# An antibody Fv against a Chloroflexota GST N-terminal domain-containing protein

The binder covers one helix of the target, together with parts of the neighbouring strands and loops, a surface that mixes charged side chains with small nonpolar patches. The target is a GST N-terminal domain-containing protein from a Chloroflexota bacterium, possibly a single domain of it, and the binder is an antibody Fv.

Target sequence: MDNADEAVLYGSDESLESTAMVALLNELGVQFEYRRVDRDPAAMREWEQLDGERVPLLRMGKYAIVHGLDRVKVQQLFGWVGC

Starting design: VH: EVQLVESGGGLVQPGGSLRLSCAASGFTLSSHSMNWVRQAPGKGLEWVGEIMKKKKPPTTHYAESVKGRFTISRDDSKNSLYLQMNSLKTEDTAVYYCARVNLIFTDLMNPSENFDPWGQGTTVTVSS VL: DIVMTQTPLSLSVTPGQPASISCKSSQSLLYSTNRYLLNWVLQKPGQSPQRLIYEASNRFSGVPDRFSGSGSGTDFTLKISRVEAEDVGVYYCMQTSGDYTFGQGTKLEIK

All structures and outcomes here are computed rather than measured, with each effect on binding read from a predicted complex and how its interface scores. Binder residues are labelled HC (heavy chain) or LC (light chain), and all others belong to the target. Numbering runs sequentially along each chain and follows no antibody scheme. Each trial is made on, and compared with, the best design so far, called the template.

## CDR-L1 and CDR-H1 at the rim

Trial 1 puts lysine in place of LC Ser32, which only grazes Glu33 on a target strand. The variant scores far below the template. It yields no reliable pose, so its contacts are unknown. A nearby glutamate might seem to invite lysine, but the long, positive side chain may be crowded here or repelled by target Arg35.

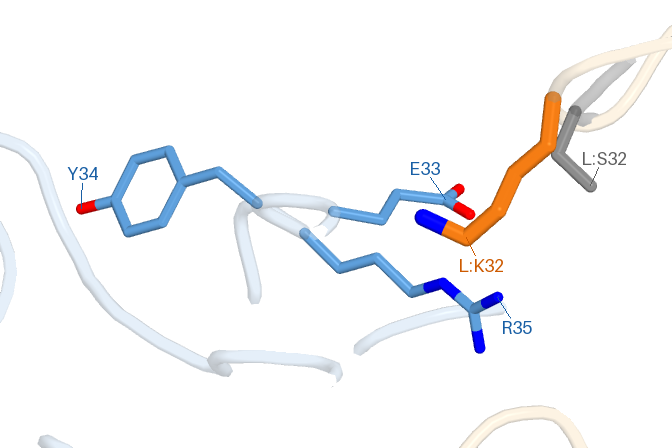
Lysine (orange) in place of LC Ser32 (gray), overlaid on the template's pose, with target Glu33, Tyr34 and Arg35 (blue). The close-ups each come from a single predicted structure, whose polar contacts are dashed; the text goes by what most predictions agree on, which may be fewer bonds.

Trial 2 tests threonine in place of the same LC Ser32, at the edge of Glu33. This replacement is predicted to be harmless but no help, and serine stays. Threonine hydrogen-bonds to Glu33 and rests against it, while HC Lys55 gains a salt bridge with Glu48. A small hydroxyl side chain seems to suit the spot, with or without these extra contacts.

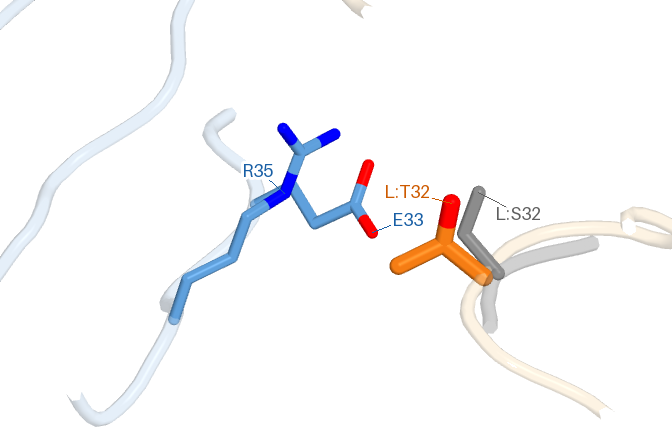
Threonine in place of LC Ser32, with target Glu33 and Arg35.

In trial 3, glycine stands in place of HC Ser31, which brushes Gln49. The predicted effect is neutral, and the template is unchanged. Glycine has no consistent contact with the target, suggesting that the serine side chain contributes little.

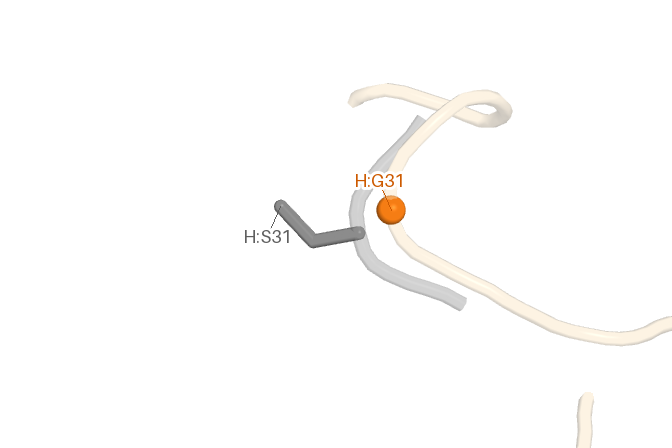
Glycine in place of HC Ser31, with no target residue near enough to draw.

## Along the target helix

Trial 4 places leucine in place of LC Ser97, a CDR-L3 residue in faint contact with Asp40, Pro41, Ala42 and Arg45 around the start of the helix. The variant is predicted to bind better and becomes the template. LC Leu97 forms a hydrogen bond with Ala42, main chain to main chain. Elsewhere, HC Glu113 gains a salt bridge with Arg45 and HC Phe105 leaves Lys62. Since the new hydrogen bond uses no side-chain atoms, leucine probably helps by changing how the loop sits.

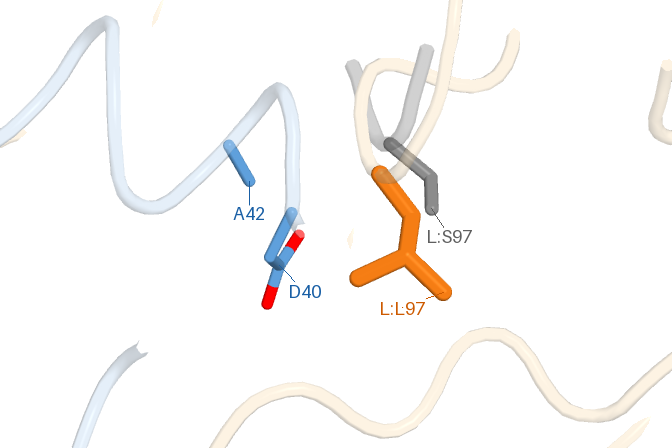
Leucine in place of LC Ser97, with target Asp40 and Ala42.

HC Met52 lies against Met44, Arg45 and Glu48, and trial 5 puts valine in its place. The result scores level with the template and is not kept. Of those partners, the shorter valine reaches only Glu48. HC Glu50 loses its salt bridge with Arg45 and comes near the like-charged Glu48, while new hydrogen bonds join HC Lys55 to the Gly52 backbone and HC His61 to Glu48. The gains and losses may cancel.

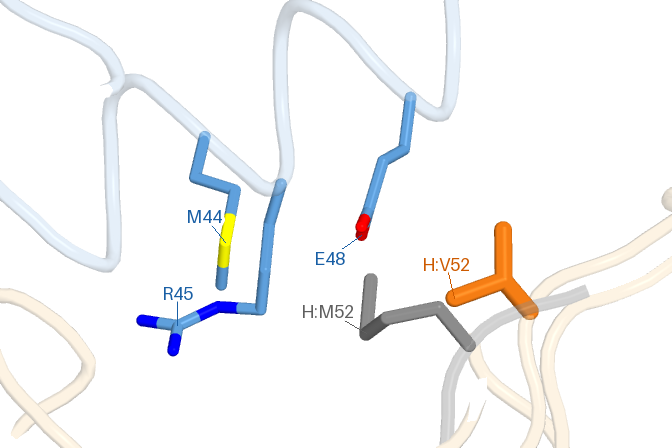
Valine in place of HC Met52, with target Met44, Arg45 and Glu48.

Trial 6 combines lysine in place of HC Pro111 with histidine in place of LC Asp99. The proline rests on Glu46, and the aspartate just reaches Pro41 and Arg45. The predicted effect is positive, and both replacements enter the template. LC His99 sits against Pro41, HC Lys111 only skims Glu46, and HC Met52 loses contact with Met44. A ring against proline and a positive charge near glutamate are both plausible benefits, but this trial cannot separate them.

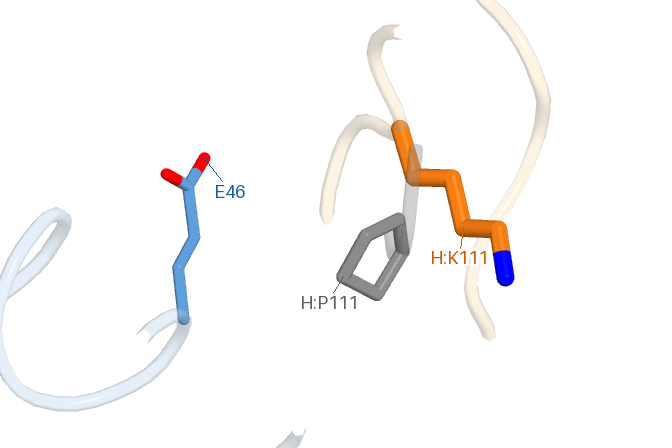
Lysine in place of HC Pro111, with target Glu46.

## The heavy-chain side of the interface

Trial 7 tries leucine in place of HC Met109, which contacts Glu6 and Gly61 and hydrogen-bonds to Arg59 through its own backbone. The variant is predicted to bind about as well, so methionine remains. Leucine keeps the backbone bond and the Gly61 contact but gives up Glu6. Either nonpolar side chain appears adequate.

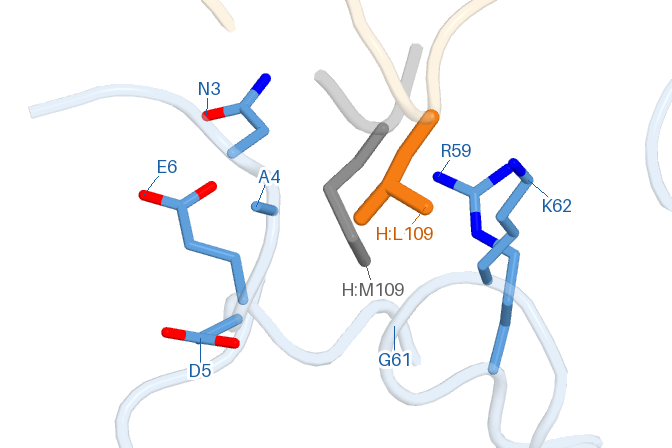
Leucine in place of HC Met109, with target residues including Glu6, Arg59, Gly61 and Lys62.

Trial 8 sets asparagine in place of HC Lys111, which lightly touches Glu46. It scores about the same as the template, which keeps its lysine. Asparagine meets Glu46 just as lightly, and HC Lys53 no longer lies against Gln49. The positive charge seems dispensable in this template. That hints that the gain in trial 6 comes from the histidine or from removing the proline.

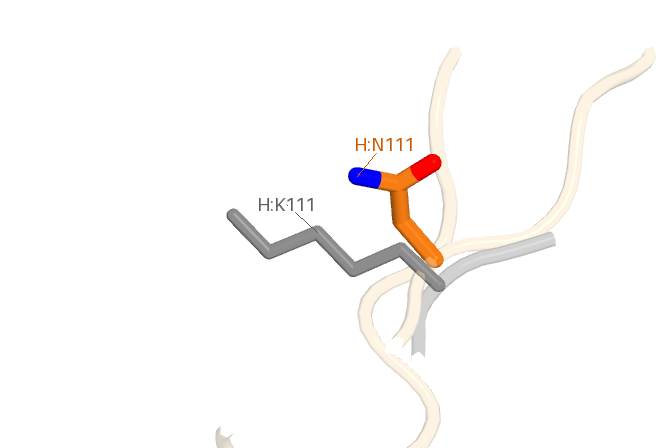
Asparagine in place of HC Lys111, with no target residue near enough to draw.

Trial 9 uses leucine in place of HC Met52, whose partners are now Arg45 and Glu48. The replacement is predicted to make no real difference and is not adopted. Leucine touches the same two residues, probably covering the nonpolar stems of their side chains much as methionine does.

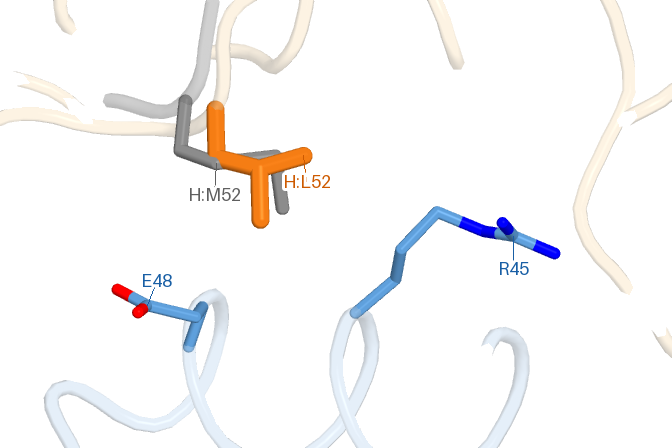
Leucine in place of HC Met52, with target Arg45 and Glu48.

In trial 10, threonine goes in place of HC Leu103, which leans on Gln49 near the end of the helix. The variant is predicted to bind worse, and leucine stays. Threonine hardly reaches Gln49, and added contacts of HC Met52 with Met44 and HC Met109 with Arg59 do not make up the difference. The position likely needs the reach and nonpolar surface of leucine.

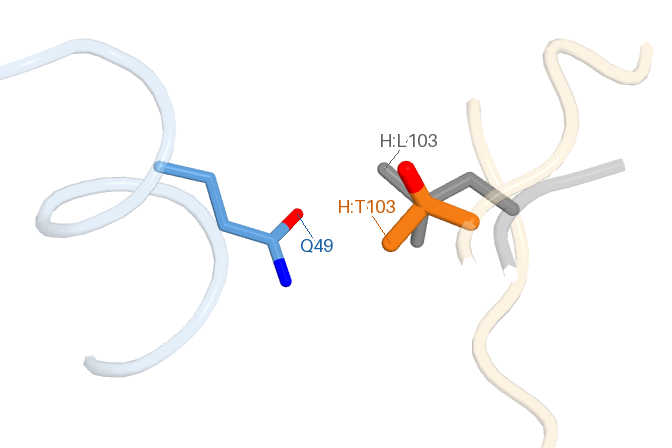
Threonine in place of HC Leu103, with target Gln49.

## Target Arg45 and its neighbours

Trial 11 introduces tryptophan in place of LC Tyr100, which both lies against Arg45 and hydrogen-bonds to it. The predicted effect is strongly negative, so the template stands. Tryptophan finds no stable contact, the binder shifts on the target, and LC His99 leaves Pro41. In the shifted pose, HC Met52 meets Met44, and HC Lys53 gains packing and a backbone hydrogen bond with Glu48. The larger ring, which lacks a hydroxyl, presumably cannot reproduce tyrosine's hold on the arginine.

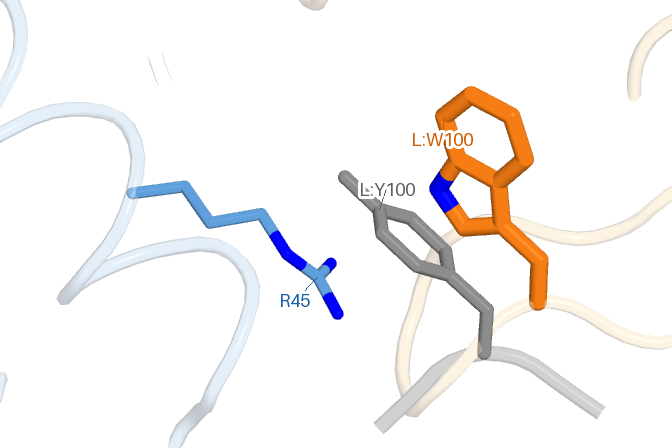
Tryptophan in place of LC Tyr100, with target Arg45.

LC Thr96 hydrogen-bonds to Arg45 through its backbone, and trial 12 puts tyrosine in its place. The variant scores on a par with the template and is set aside. The backbone bond persists, and HC Met52 picks up Met44. There appears to be room for a large neutral side chain, perhaps because the main chain makes the contact.

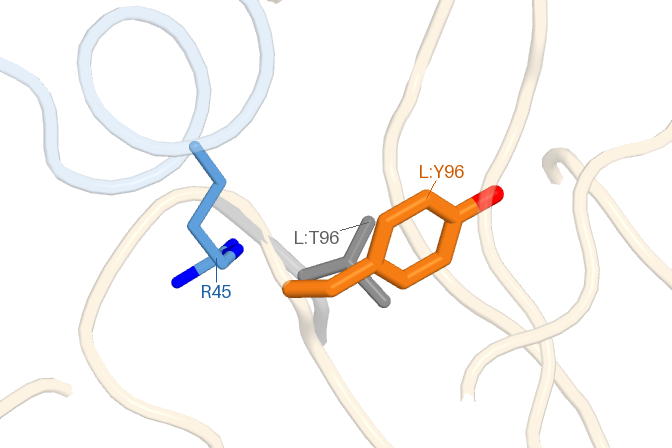
Tyrosine in place of LC Thr96, with target Arg45.

Trial 13 tests glutamate in place of LC Thr96, the same backbone partner of Arg45. This is predicted to be very harmful, and the template is unchanged. The contacts do not explain why: the backbone bond survives, HC Lys53 adds one to Glu48, and LC Arg35 gains a salt bridge with Glu46. Since tyrosine fits, the negative charge is a likelier cause than size.

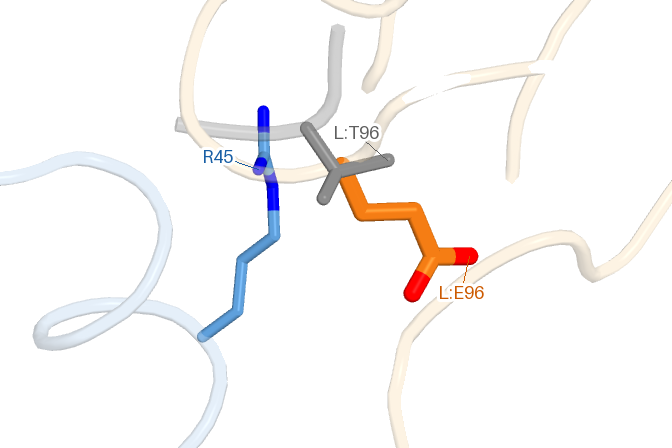
Glutamate in place of LC Thr96, with target Arg45.

Trial 14 has lysine in place of HC Thr59, a CDR-H2 residue that hydrogen-bonds to Glu48. Predicted binding is essentially unchanged, and threonine is retained. Lysine makes only glancing contact with Met44 and Glu48 and forms no salt bridge. The original hydrogen bond may be worth little, as is common where water can substitute.

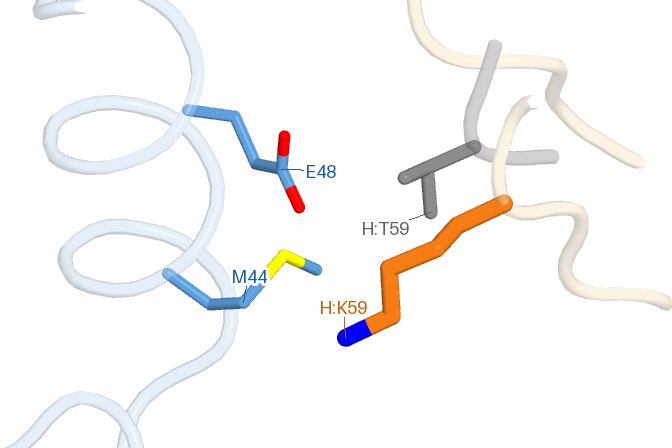
Lysine in place of HC Thr59, with target Met44 and Glu48.

Trial 15 puts alanine in place of LC Tyr31. The tyrosine sits among target Arg35, Ala42, Ala43 and Glu46, and hydrogen-bonds to Glu46 and the Ala43 backbone. The variant is predicted to bind far worse and is dropped. No dependable pose emerges. Alanine offers neither ring nor hydroxyl, so it probably removes an anchor that spans the helix and the adjacent strand.

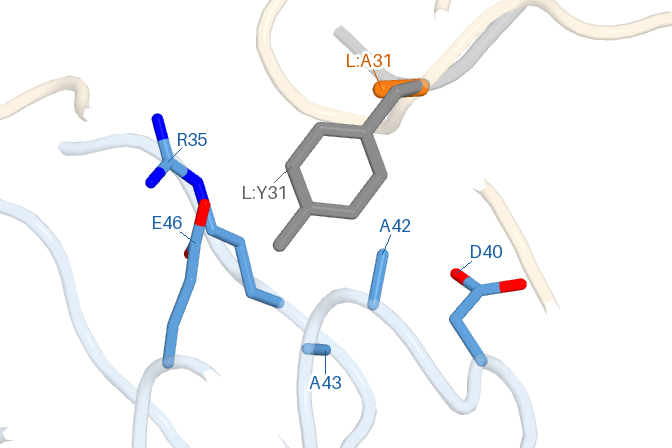
Alanine in place of LC Tyr31, overlaid on the template's pose, with target Arg35, Asp40, Ala42, Ala43 and Glu46.

Trial 16 tries serine in place of LC Thr96, whose contact is the backbone bond to Arg45. The variant scores above the template and takes over from it. Serine makes the same bond, and the differences appear in the heavy chain. HC Lys53 trades its packing against Gln49 for a backbone hydrogen bond to Glu48, HC Asp107 gains a backbone bond to Arg59, and HC Leu108 meets Gly61. The local contact does not account for the gain. A small, neutral, unbranched residue may let the neighbouring loops settle differently.

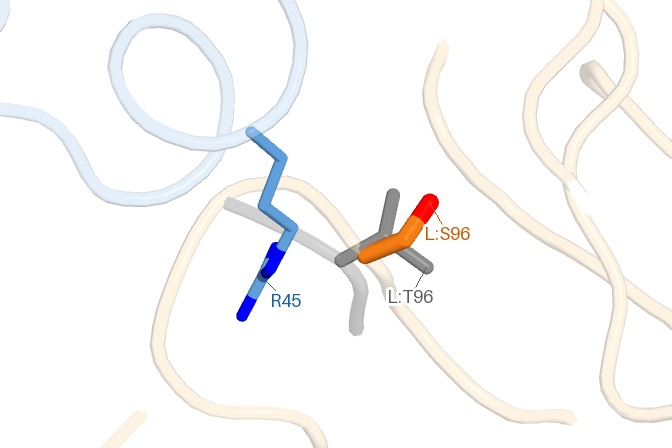
Serine in place of LC Thr96, with target Arg45.

In trial 17, phenylalanine stands in place of LC Tyr100, which holds Arg45 by packing and a hydrogen bond. It scores far below the template, and tyrosine stays. The ring still meets Arg45, but the hydrogen bond is gone, and HC Leu103 loses both its Arg45 contact and its backbone bond to Gln49. HC Glu113 gains packing and a salt bridge with Arg45, and HC Lys53 bonds differently to Glu48, without offsetting the loss. Taken with the tryptophan result, this points to the tyrosine hydroxyl as a key feature.

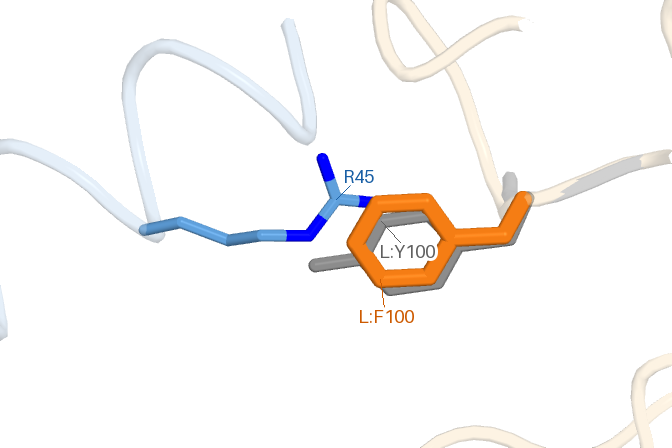
Phenylalanine in place of LC Tyr100, with target Arg45.

Trial 18 pairs tryptophan in place of HC Met52 with histidine in place of HC Lys111. In this template, the methionine touches Glu48, and the lysine lies against Glu46 and forms a salt bridge with it. Together the replacements are predicted to be harmful, and neither is kept. Tryptophan contacts Met44 and Glu48, while histidine stays against Glu46 with a hydrogen bond instead of the salt bridge. HC Met109 gains a backbone bond to target Arg35, and LC His99 loses Pro41. The added bulk, the lost charge pair or both could be responsible.

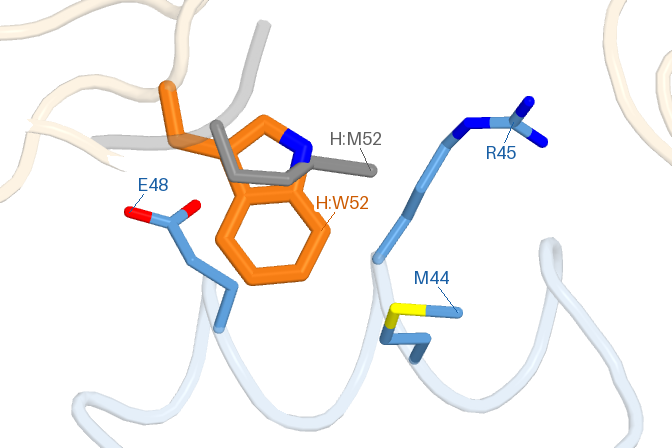
Tryptophan in place of HC Met52, with target Met44, Arg45 and Glu48.

## The whole interface

The best design overall comes from trial 16. It carries lysine in place of HC Pro111, serine in place of LC Thr96, leucine in place of LC Ser97 and histidine in place of LC Asp99. It scores far above the starting design, and its interface is predicted with moderate confidence.

Final design: VH: EVQLVESGGGLVQPGGSLRLSCAASGFTLSSHSMNWVRQAPGKGLEWVGEIMKKKKPPTTHYAESVKGRFTISRDDSKNSLYLQMNSLKTEDTAVYYCARVNLIFTDLMNKSENFDPWGQGTTVTVSS VL: DIVMTQTPLSLSVTPGQPASISCKSSQSLLYSTNRYLLNWVLQKPGQSPQRLIYEASNRFSGVPDRFSGSGSGTDFTLKISRVEAEDVGVYYCMQSLGHYTFGQGTKLEIK

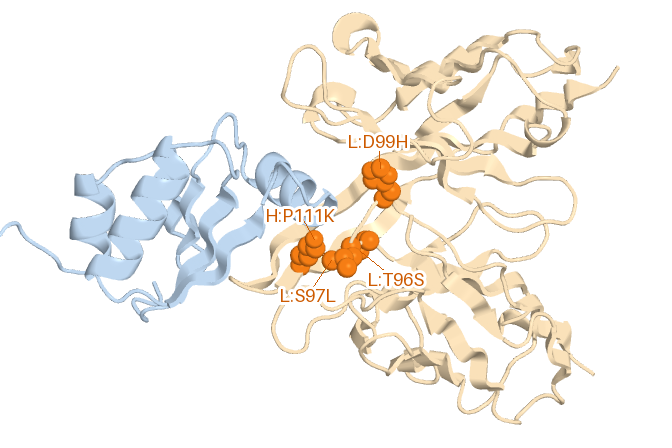
The final complex, with the target in pale blue, the binder in pale orange and side chains that differ from the start as orange spheres.

## What this target wants from a binder

The predictions favor two tyrosines on the helix, each supplying a ring and a hydrogen bond: LC Tyr31 at Ala42, Glu46 and nearby target Arg35, and LC Tyr100 at Arg45. The backbone of LC positions 96 to 98 adds bonds to Arg45 and Ala42, and this loop scores best with LC Ser96 and LC Leu97. LC His99 against Pro41 and HC Lys111 beside Glu46 are favored as a pair, though their separate shares are unresolved.

On the heavy chain, the predictions favor a nonpolar side chain with the reach of HC Leu103 at Gln49. HC Phe105 and HC Leu108 extend the modelled packing onto the strands around Arg59, but neither is tested. HC positions 52 and 109 accept the aliphatic alternatives tried, and HC positions 31 and 59 seem to matter little.

The predictions argue against alanine at LC 31, phenylalanine or tryptophan at LC 100, threonine at HC 103, and the combination of HC Trp52 with HC His111. They also warn against adding a charge just because an opposite one is nearby. Lysine at LC 32 and glutamate at LC 96 both score far below the neutral residues tried at those positions.